# Fitting a Minibinder to the Helical Face of a Permease

The surface in front of us is a helical face of a permease from a Bacteroidales bacterium, where acidic side chains lie among hydrophobic ones. A minibinder of 64 residues covers it. All structures and outcomes here are computed rather than measured, with effects on binding inferred from models of the complex.

Target sequence: MNLRVIKKDIEFLIGDFVEDCLLFAMLHPDKDRTKVEELIEKASDLADGLFYRVNHPDKSSKKATKAHYKEIGHDLIKGLDDLCEGLSALAK

Starting binder: VPELTKSEKFTFYRAIRYKSPELLERAKRIFARYLYPDEDEAEALAIVDAILEAHREEFAKRPF

Predicted structure:
Amino acid sequence: MNLRVIKKDIEFLIGDFVEDCLLFAMLHPDKDRTKVEELIEKASDLADGLFYRVNHPDKSSKKATKAHYKEIGHDLIKGLDDLCEGLSALAK
Amino acid sequence: VPELTKSEKFTFYRAIRYKSPELLERAKRIFARYLYPDEDEAEALAIVDAILEAHREEFAKRPF
Repeated sequence: MNLRVIKKDIEFLIGDFVEDCLLFAMLHPDKDRTKVEELIEKASDLADGLFYRVNHPDKSSKKATKAHYKEIGHDLIKGLDDLCEGLSALAK
Repeated sequence: VPELTKSEKFTFYRAIRYKSPELLERAKRIFARYLYPDEDEAEALAIVDAILEAHREEFAKRPF
């Protein structure tokens, strides 16, 4: 797994979520913008945490390094799912 | 149709609402890469496609 690929994957998915947040705010100016801003902040925190982990891998063995990057990818999808659920809840 | 074993449906739902065909295919490859890393790439993509097809109507109805 190339580190640049993982970083680009993180940027793509989280960036897309932030764009959806901005679209929601634009389409629903009557809704509470504070909650949308909180979701954007959470998305930024998720991205920052994942980027830190990409740059600070477990180097104790080749197996540990491979497992480390696999967990980053899994946590990206899981964290994004929670964020997407939060945005869907605001649209109610 | 395979069971949804790892991914939460909200992530898949977002993949189909606003994506151009090119962006949707990129998202599918990312999902396949991280949800089914032990599968051959073609098999992982087939799993992702089956999940999206099984939930197509449900996912299309959501506003966000």

At the outset, the binder's first helix lies against target Asp81, Cys84 and Glu85. Its second helix covers target Asp9, Phe12, Leu13 and Ile77, and its tail reaches target Phe24 and Leu87. Each trial mutates the best binder so far, which we call the working design.

## The helical contacts and the tail

We begin with T11H/L23F, and predicted binding is weaker than the working design's. Binder Thr11 hydrogen-bonds to target Asp81, while binder Leu23 rests on target Phe12. Both replacements are larger rings that may fit poorly, but the variant cannot be placed reliably, so we have no new contacts to inspect.

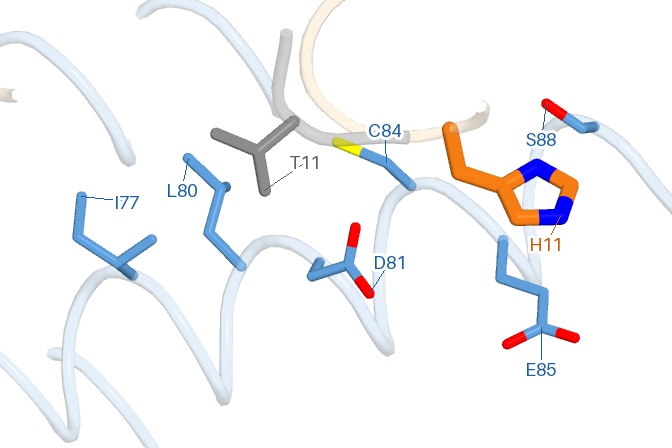
T11H, laid onto the earlier pose near target Ile77, Asp81 and Cys84, with the old side chain gray, the new one orange and target residues blue. These views use one predicted model apiece and draw its polar contacts as dashes; the text counts only contacts that most of the models share.

Judged against the working design, the R33M variant's predicted hold is far looser. Binder Arg33, on the second helix, touches target Met1 and Val5 and forms a salt bridge with Asp9. With methionine, no dependable binding arrangement emerges. Methionine is long but uncharged, so the likely cost is the pairing with that aspartate.

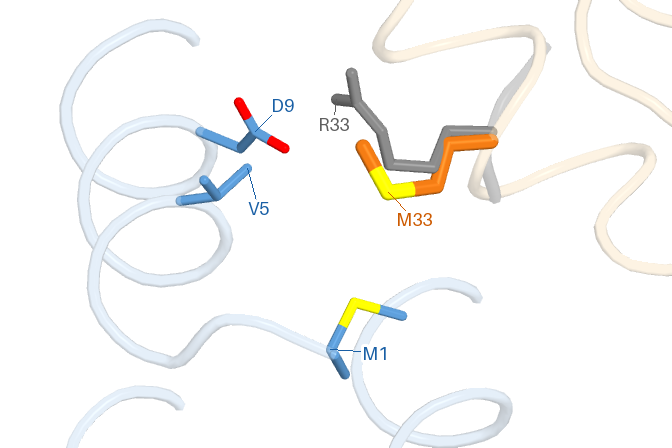
R33M beside target Met1, Val5 and Asp9.

For F10R/R14V, the predicted strength of binding shrinks. On the first helix, binder Phe10 covers target Cys84 and Glu85, and binder Arg14 also meets that cysteine. The mutations remove a flat ring and shorten a long side chain. Either could matter, and the variant's position on the target is too uncertain to tell.

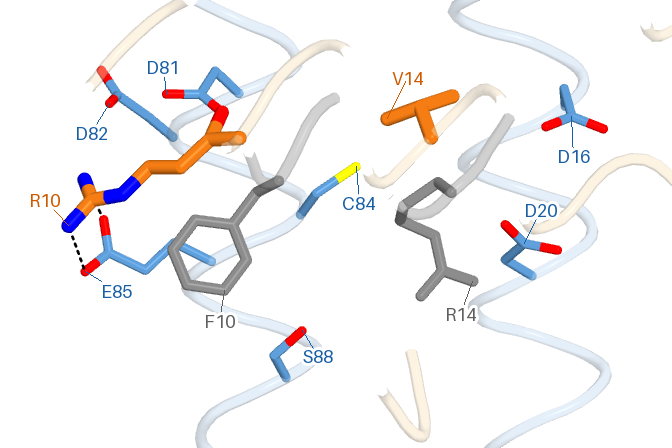
F10R/R14V near target Asp16, Asp20, Cys84 and Glu85.

The computed outcome for E8G/F10E/F31V, compared with the working design, is a loss. Binder Glu8 only grazes target Asp81, but binder Phe10 lies on target Cys84 and Glu85, and binder Phe31 on target Leu13 and Ile77. No trustworthy complex results. Each mutation is suspect: glycine can loosen a helix, glutamate brings negative charge toward acids, and valine fills less space.

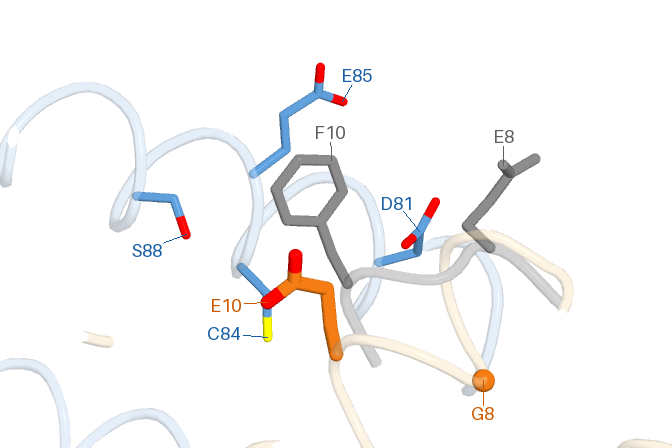
E8G and F10E near target Asp81, Cys84 and Glu85.

E8K/F64S computes as negative for binding. The first mutation reverses a charge at the interface's edge. The second removes the binder's terminal ring, which nestles among target Leu23, Phe24, Leu27, Leu87 and Ala91. Small, polar serine would cover that oily patch poorly, although the model offers no reliable placement to confirm it. We are still working with the starting sequence.

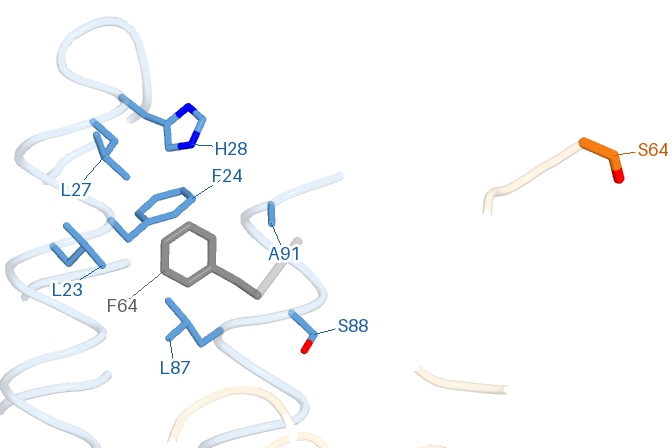
F64S, laid onto the earlier pose near target Leu23, Phe24, Leu27 and Leu87.

## Around target Asp81 and Phe12

Set K6P/T11S/L23R against the working design, and predicted binding is stronger. Binder Arg23 keeps leucine's contact with target Phe12 and adds salt bridges to Asp16 and Glu19. Binder Ser11 retains threonine's backbone hydrogen bond to target Asp81, but not the side-chain one. Binder Pro6 brushes that aspartate, where lysine had no lasting contact.

Arginine plausibly suits this spot because its stem can lie on a ring while its tip reaches acids, though the trial does not isolate it. We carry all three mutations forward.

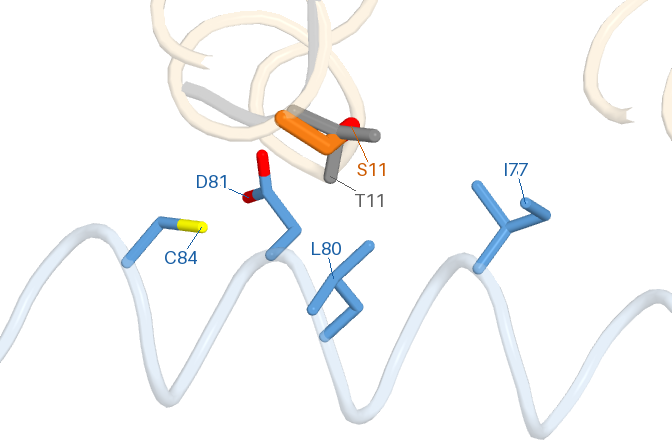
T11S beside target Ile77, Leu80, Asp81 and Cys84.

With S7A/R26H/Y34R, the modelled hold is looser than the new working design's. Binder position 7 loses target Lys78, while His26 stays on target Phe12. At binder position 34, a hydrogen bond to target Asp9 becomes a salt bridge, and the arginine touches target Ile6, Gly73 and Ile77. Meanwhile, binder Phe10 loses target Asp81 and Cys84. Losses along the first helix may outweigh the new charge pairing.

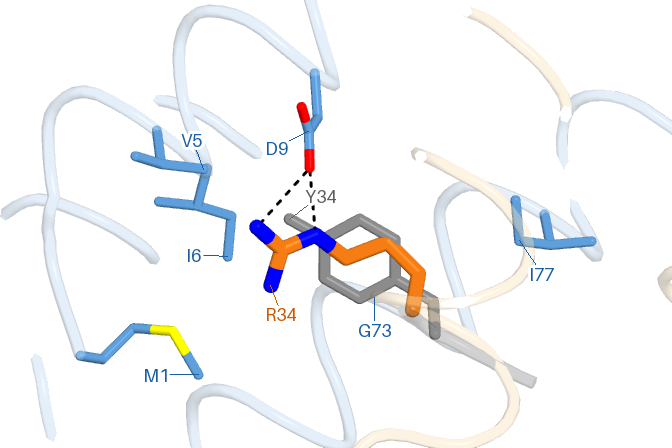
Y34R among target Ile6, Asp9, Gly73 and Ile77.

For F10M/R26L, expected binding strength falls. Binder Phe10 spans target Asp81, Cys84, Glu85 and Ser88, whereas methionine settles on none of them. Binder Leu26 still meets target Phe12, as arginine does. The contacts point toward the missing ring, whose broad face a flexible chain may not replace, but the mutations come together.

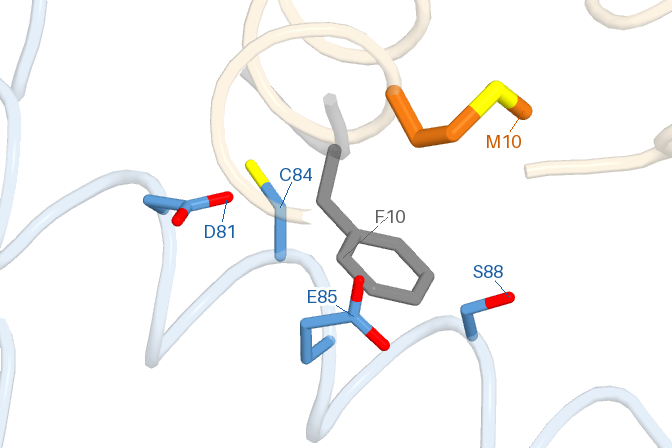
F10M near target Asp81, Cys84, Glu85 and Ser88.

The predicted outcome for F10A/R23W/I30V, against the working design, is a large loss. Binder Ala10 scarcely reaches target Cys84. Binder Trp23 keeps target Phe12 and hydrogen-bonds to Asp16, but gives up arginine's salt bridges. Binder Val30 retains isoleucine's partners, target Asp9, Phe12 and Leu13. Lost ring packing and lost charge pairing therefore look the likelier causes.

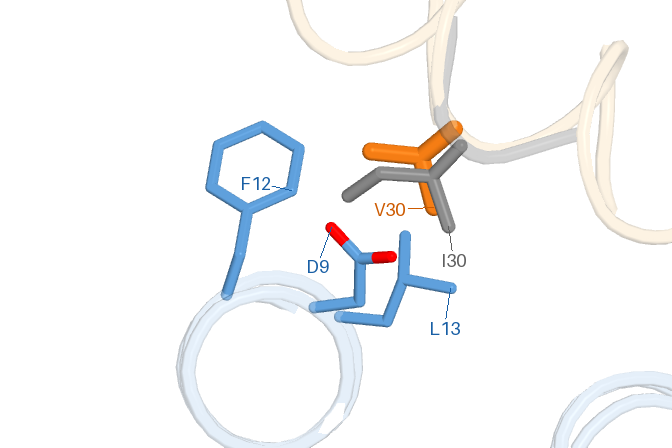
I30V against target Asp9, Phe12 and Leu13.

## The loops and the patch around target Phe24

S20N/R62P computes as positive for binding. Neither binder loop position makes a lasting target contact, before or after. Elsewhere, binder Pro6 settles onto target Asp81 and Glu85, binder Ser7 moves from target Lys78 to Leu80, and binder Phe10 leaves target Asp81. Proline may restrain the tail, but the contacts give no direct explanation. Both mutations join the working design.

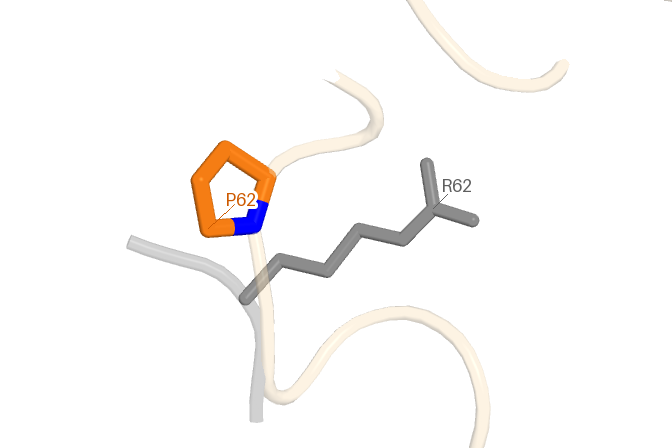
R62P, with the old binder laid onto the new pose and no target residue close enough to draw.

D38N/F64G is predicted to bind far more weakly than the working design. In the loop after the second helix, binder Asp38 forms a salt bridge with target Lys70, which neutral asparagine merely skims. Binder Phe64 lies against target Asp20, Leu23, Phe24, Leu27 and Leu87, and glycine holds none of them. Binder Pro63 also loses its backbone hydrogen bond to target Ser88. Separate anchors seem to give way together.

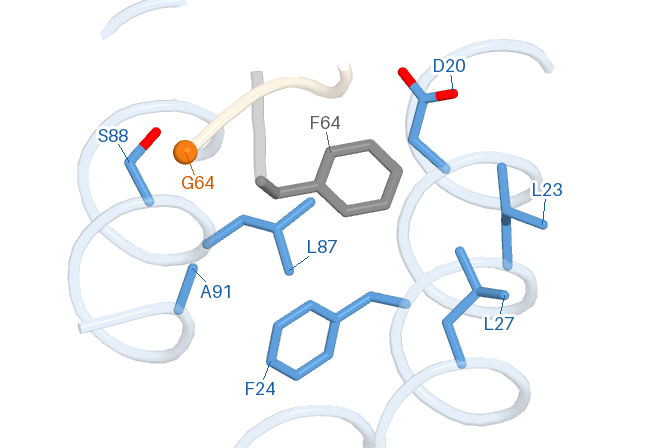
F64G near target Leu23, Phe24, Leu27 and Leu87.

Judged against the working design, S11F/F64W has a much looser predicted grip. Binder Ser11, which by now hydrogen-bonds to target Asp16, becomes a ring against target Leu13 and Leu80. Binder Trp64 covers much the same hydrophobic patch as phenylalanine, but its neighbour Pro63 loses the bond to target Ser88. Added bulk may be disturbing polar contacts at either site.

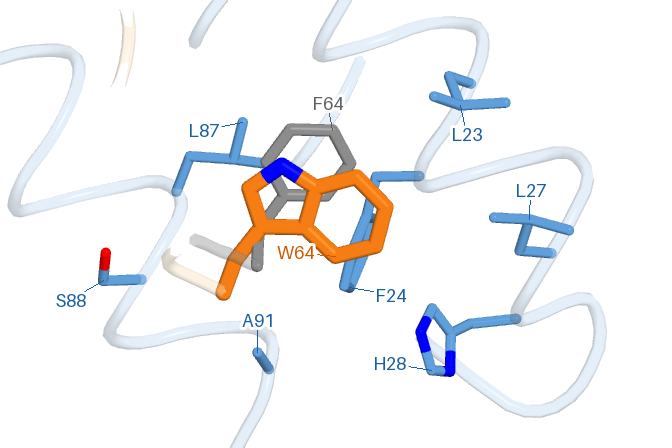
F64W among target Leu23, Phe24, His28 and Leu87.

## The first helix and the surface near target Asp16

For E8M, the predicted strength of binding grows. Neither glutamate nor methionine at this first-helix position touches the target consistently, and binder Arg14 loses its packing against target Asp20, so the contacts do not explain the gain. Methionine may help by removing negative charge while favoring a helix. The earlier glycine and lysine came with other mutations and cannot test that idea. We keep Met8.

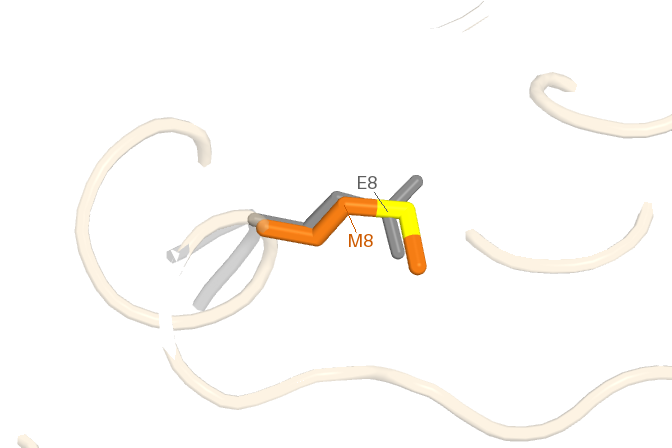
E8M, with no target residue near enough to be shown.

The computed outcome for S7K/K9R, relative to the working design, is a gain. Binder Ser7 touches target Leu80 and hydrogen-bonds to Asp81. Lysine gives up the side-chain bond but keeps the backbone one, stretches along target Leu13, Leu80 and Cys84, and forms a salt bridge with Asp16. Binder Ser11 also bonds to that aspartate in this model.

Binder position 9 has no steady partner either way. Lys7 is thus the likelier contributor, matching both the oily and the acidic surface, but we carry the pair forward without separating them.

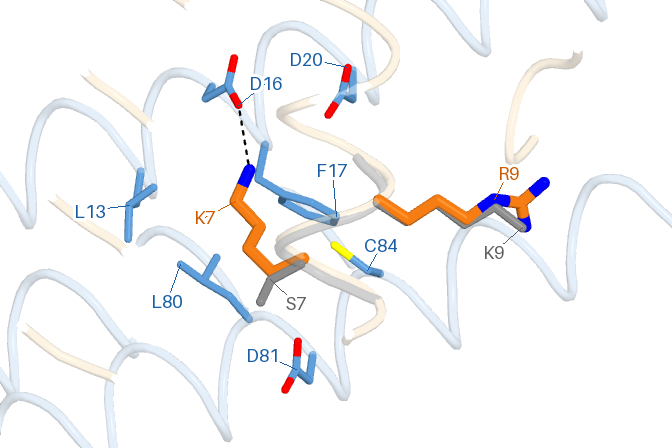
S7K/K9R with target Leu13, Asp16, Leu80 and Cys84.

K7R computes as essentially flat for binding. Arginine preserves the salt bridge to target Asp16 and adds one to Asp20, while losing lysine's contact with target Leu13. The trade may simply balance, suggesting that either long, positive side chain serves here. The working design keeps Lys7.

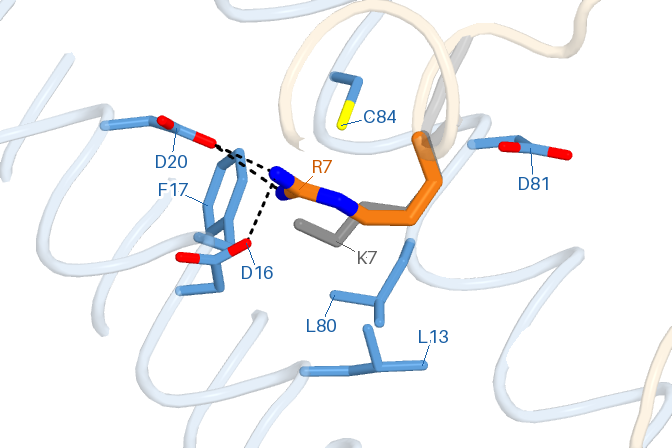
K7R near target Leu13, Asp16, Asp20 and Leu80.

## The second helix beside target Phe12

R26N, set against the working design, is about equivalent in predicted binding. Asparagine touches target Phe12, just as arginine, histidine and leucine do at this binder position. That contact apparently requires neither length nor positive charge. We retain Arg26.

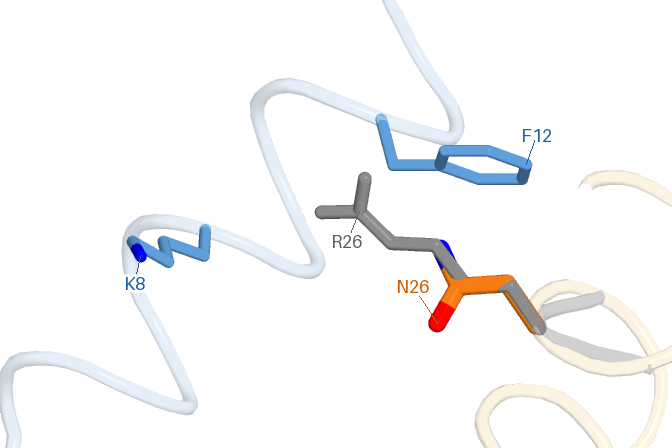
R26N beside target Lys8 and Phe12.

## The whole interface

The best design overall carries K6P/S7K/E8M/K9R/T11S/S20N/L23R/R62P. It is predicted to bind far better than the starting binder, and its interface is modelled with confidence.

Final binder: VPELTPKMRFSFYRAIRYKNPERLERAKRIFARYLYPDEDEAEALAIVDAILEAHREEFAKPPF

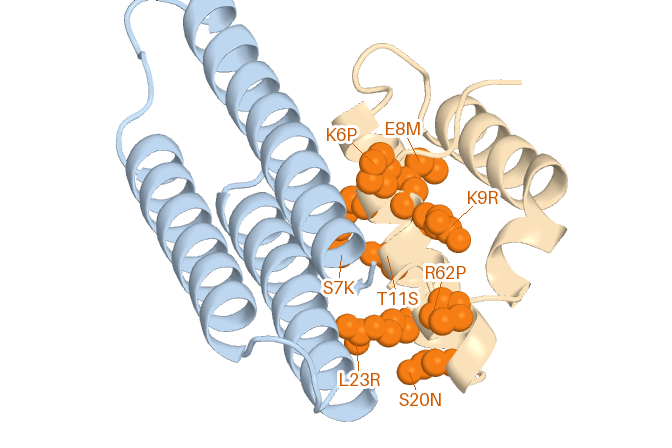
The final complex, with the target pale blue, the binder pale orange and side chains that differ from the start as orange spheres.

So what does this target want? The predictions favor long, positive side chains around its Asp16, Glu19 and Asp20. Binder Lys7, Arg14 and Arg23 supply them, and arginine does about as well at position 7. Farther along, they favor binder Arg33 against target Asp9, where losing the arginine alone is very costly, and an acid at binder position 38 facing target Lys70.

For packing, the models favor phenylalanine at binder positions 10 and 64, near target Cys84 and Phe24 respectively. Binder Ile30, Phe31, Tyr34 and Leu35 cover the surface around target Leu13 and Ile77, with the tyrosine also hydrogen-bonding to target Asp9. A small, polar residue suits binder position 11, while position 26 appears tolerant. Binder Met8 and the Asn20 and Pro62 pair improve predicted binding without steady contacts of their own.

The predictions argue against stripping away those charge pairs, replacing the binder's interface phenylalanines, or putting bulky rings at its positions 11 and 23. Most of these warnings come from combined mutations, so each position's share remains an inference. What the models favor overall is a binder that covers the hydrophobic patches and brings positive charge to the acids beside them.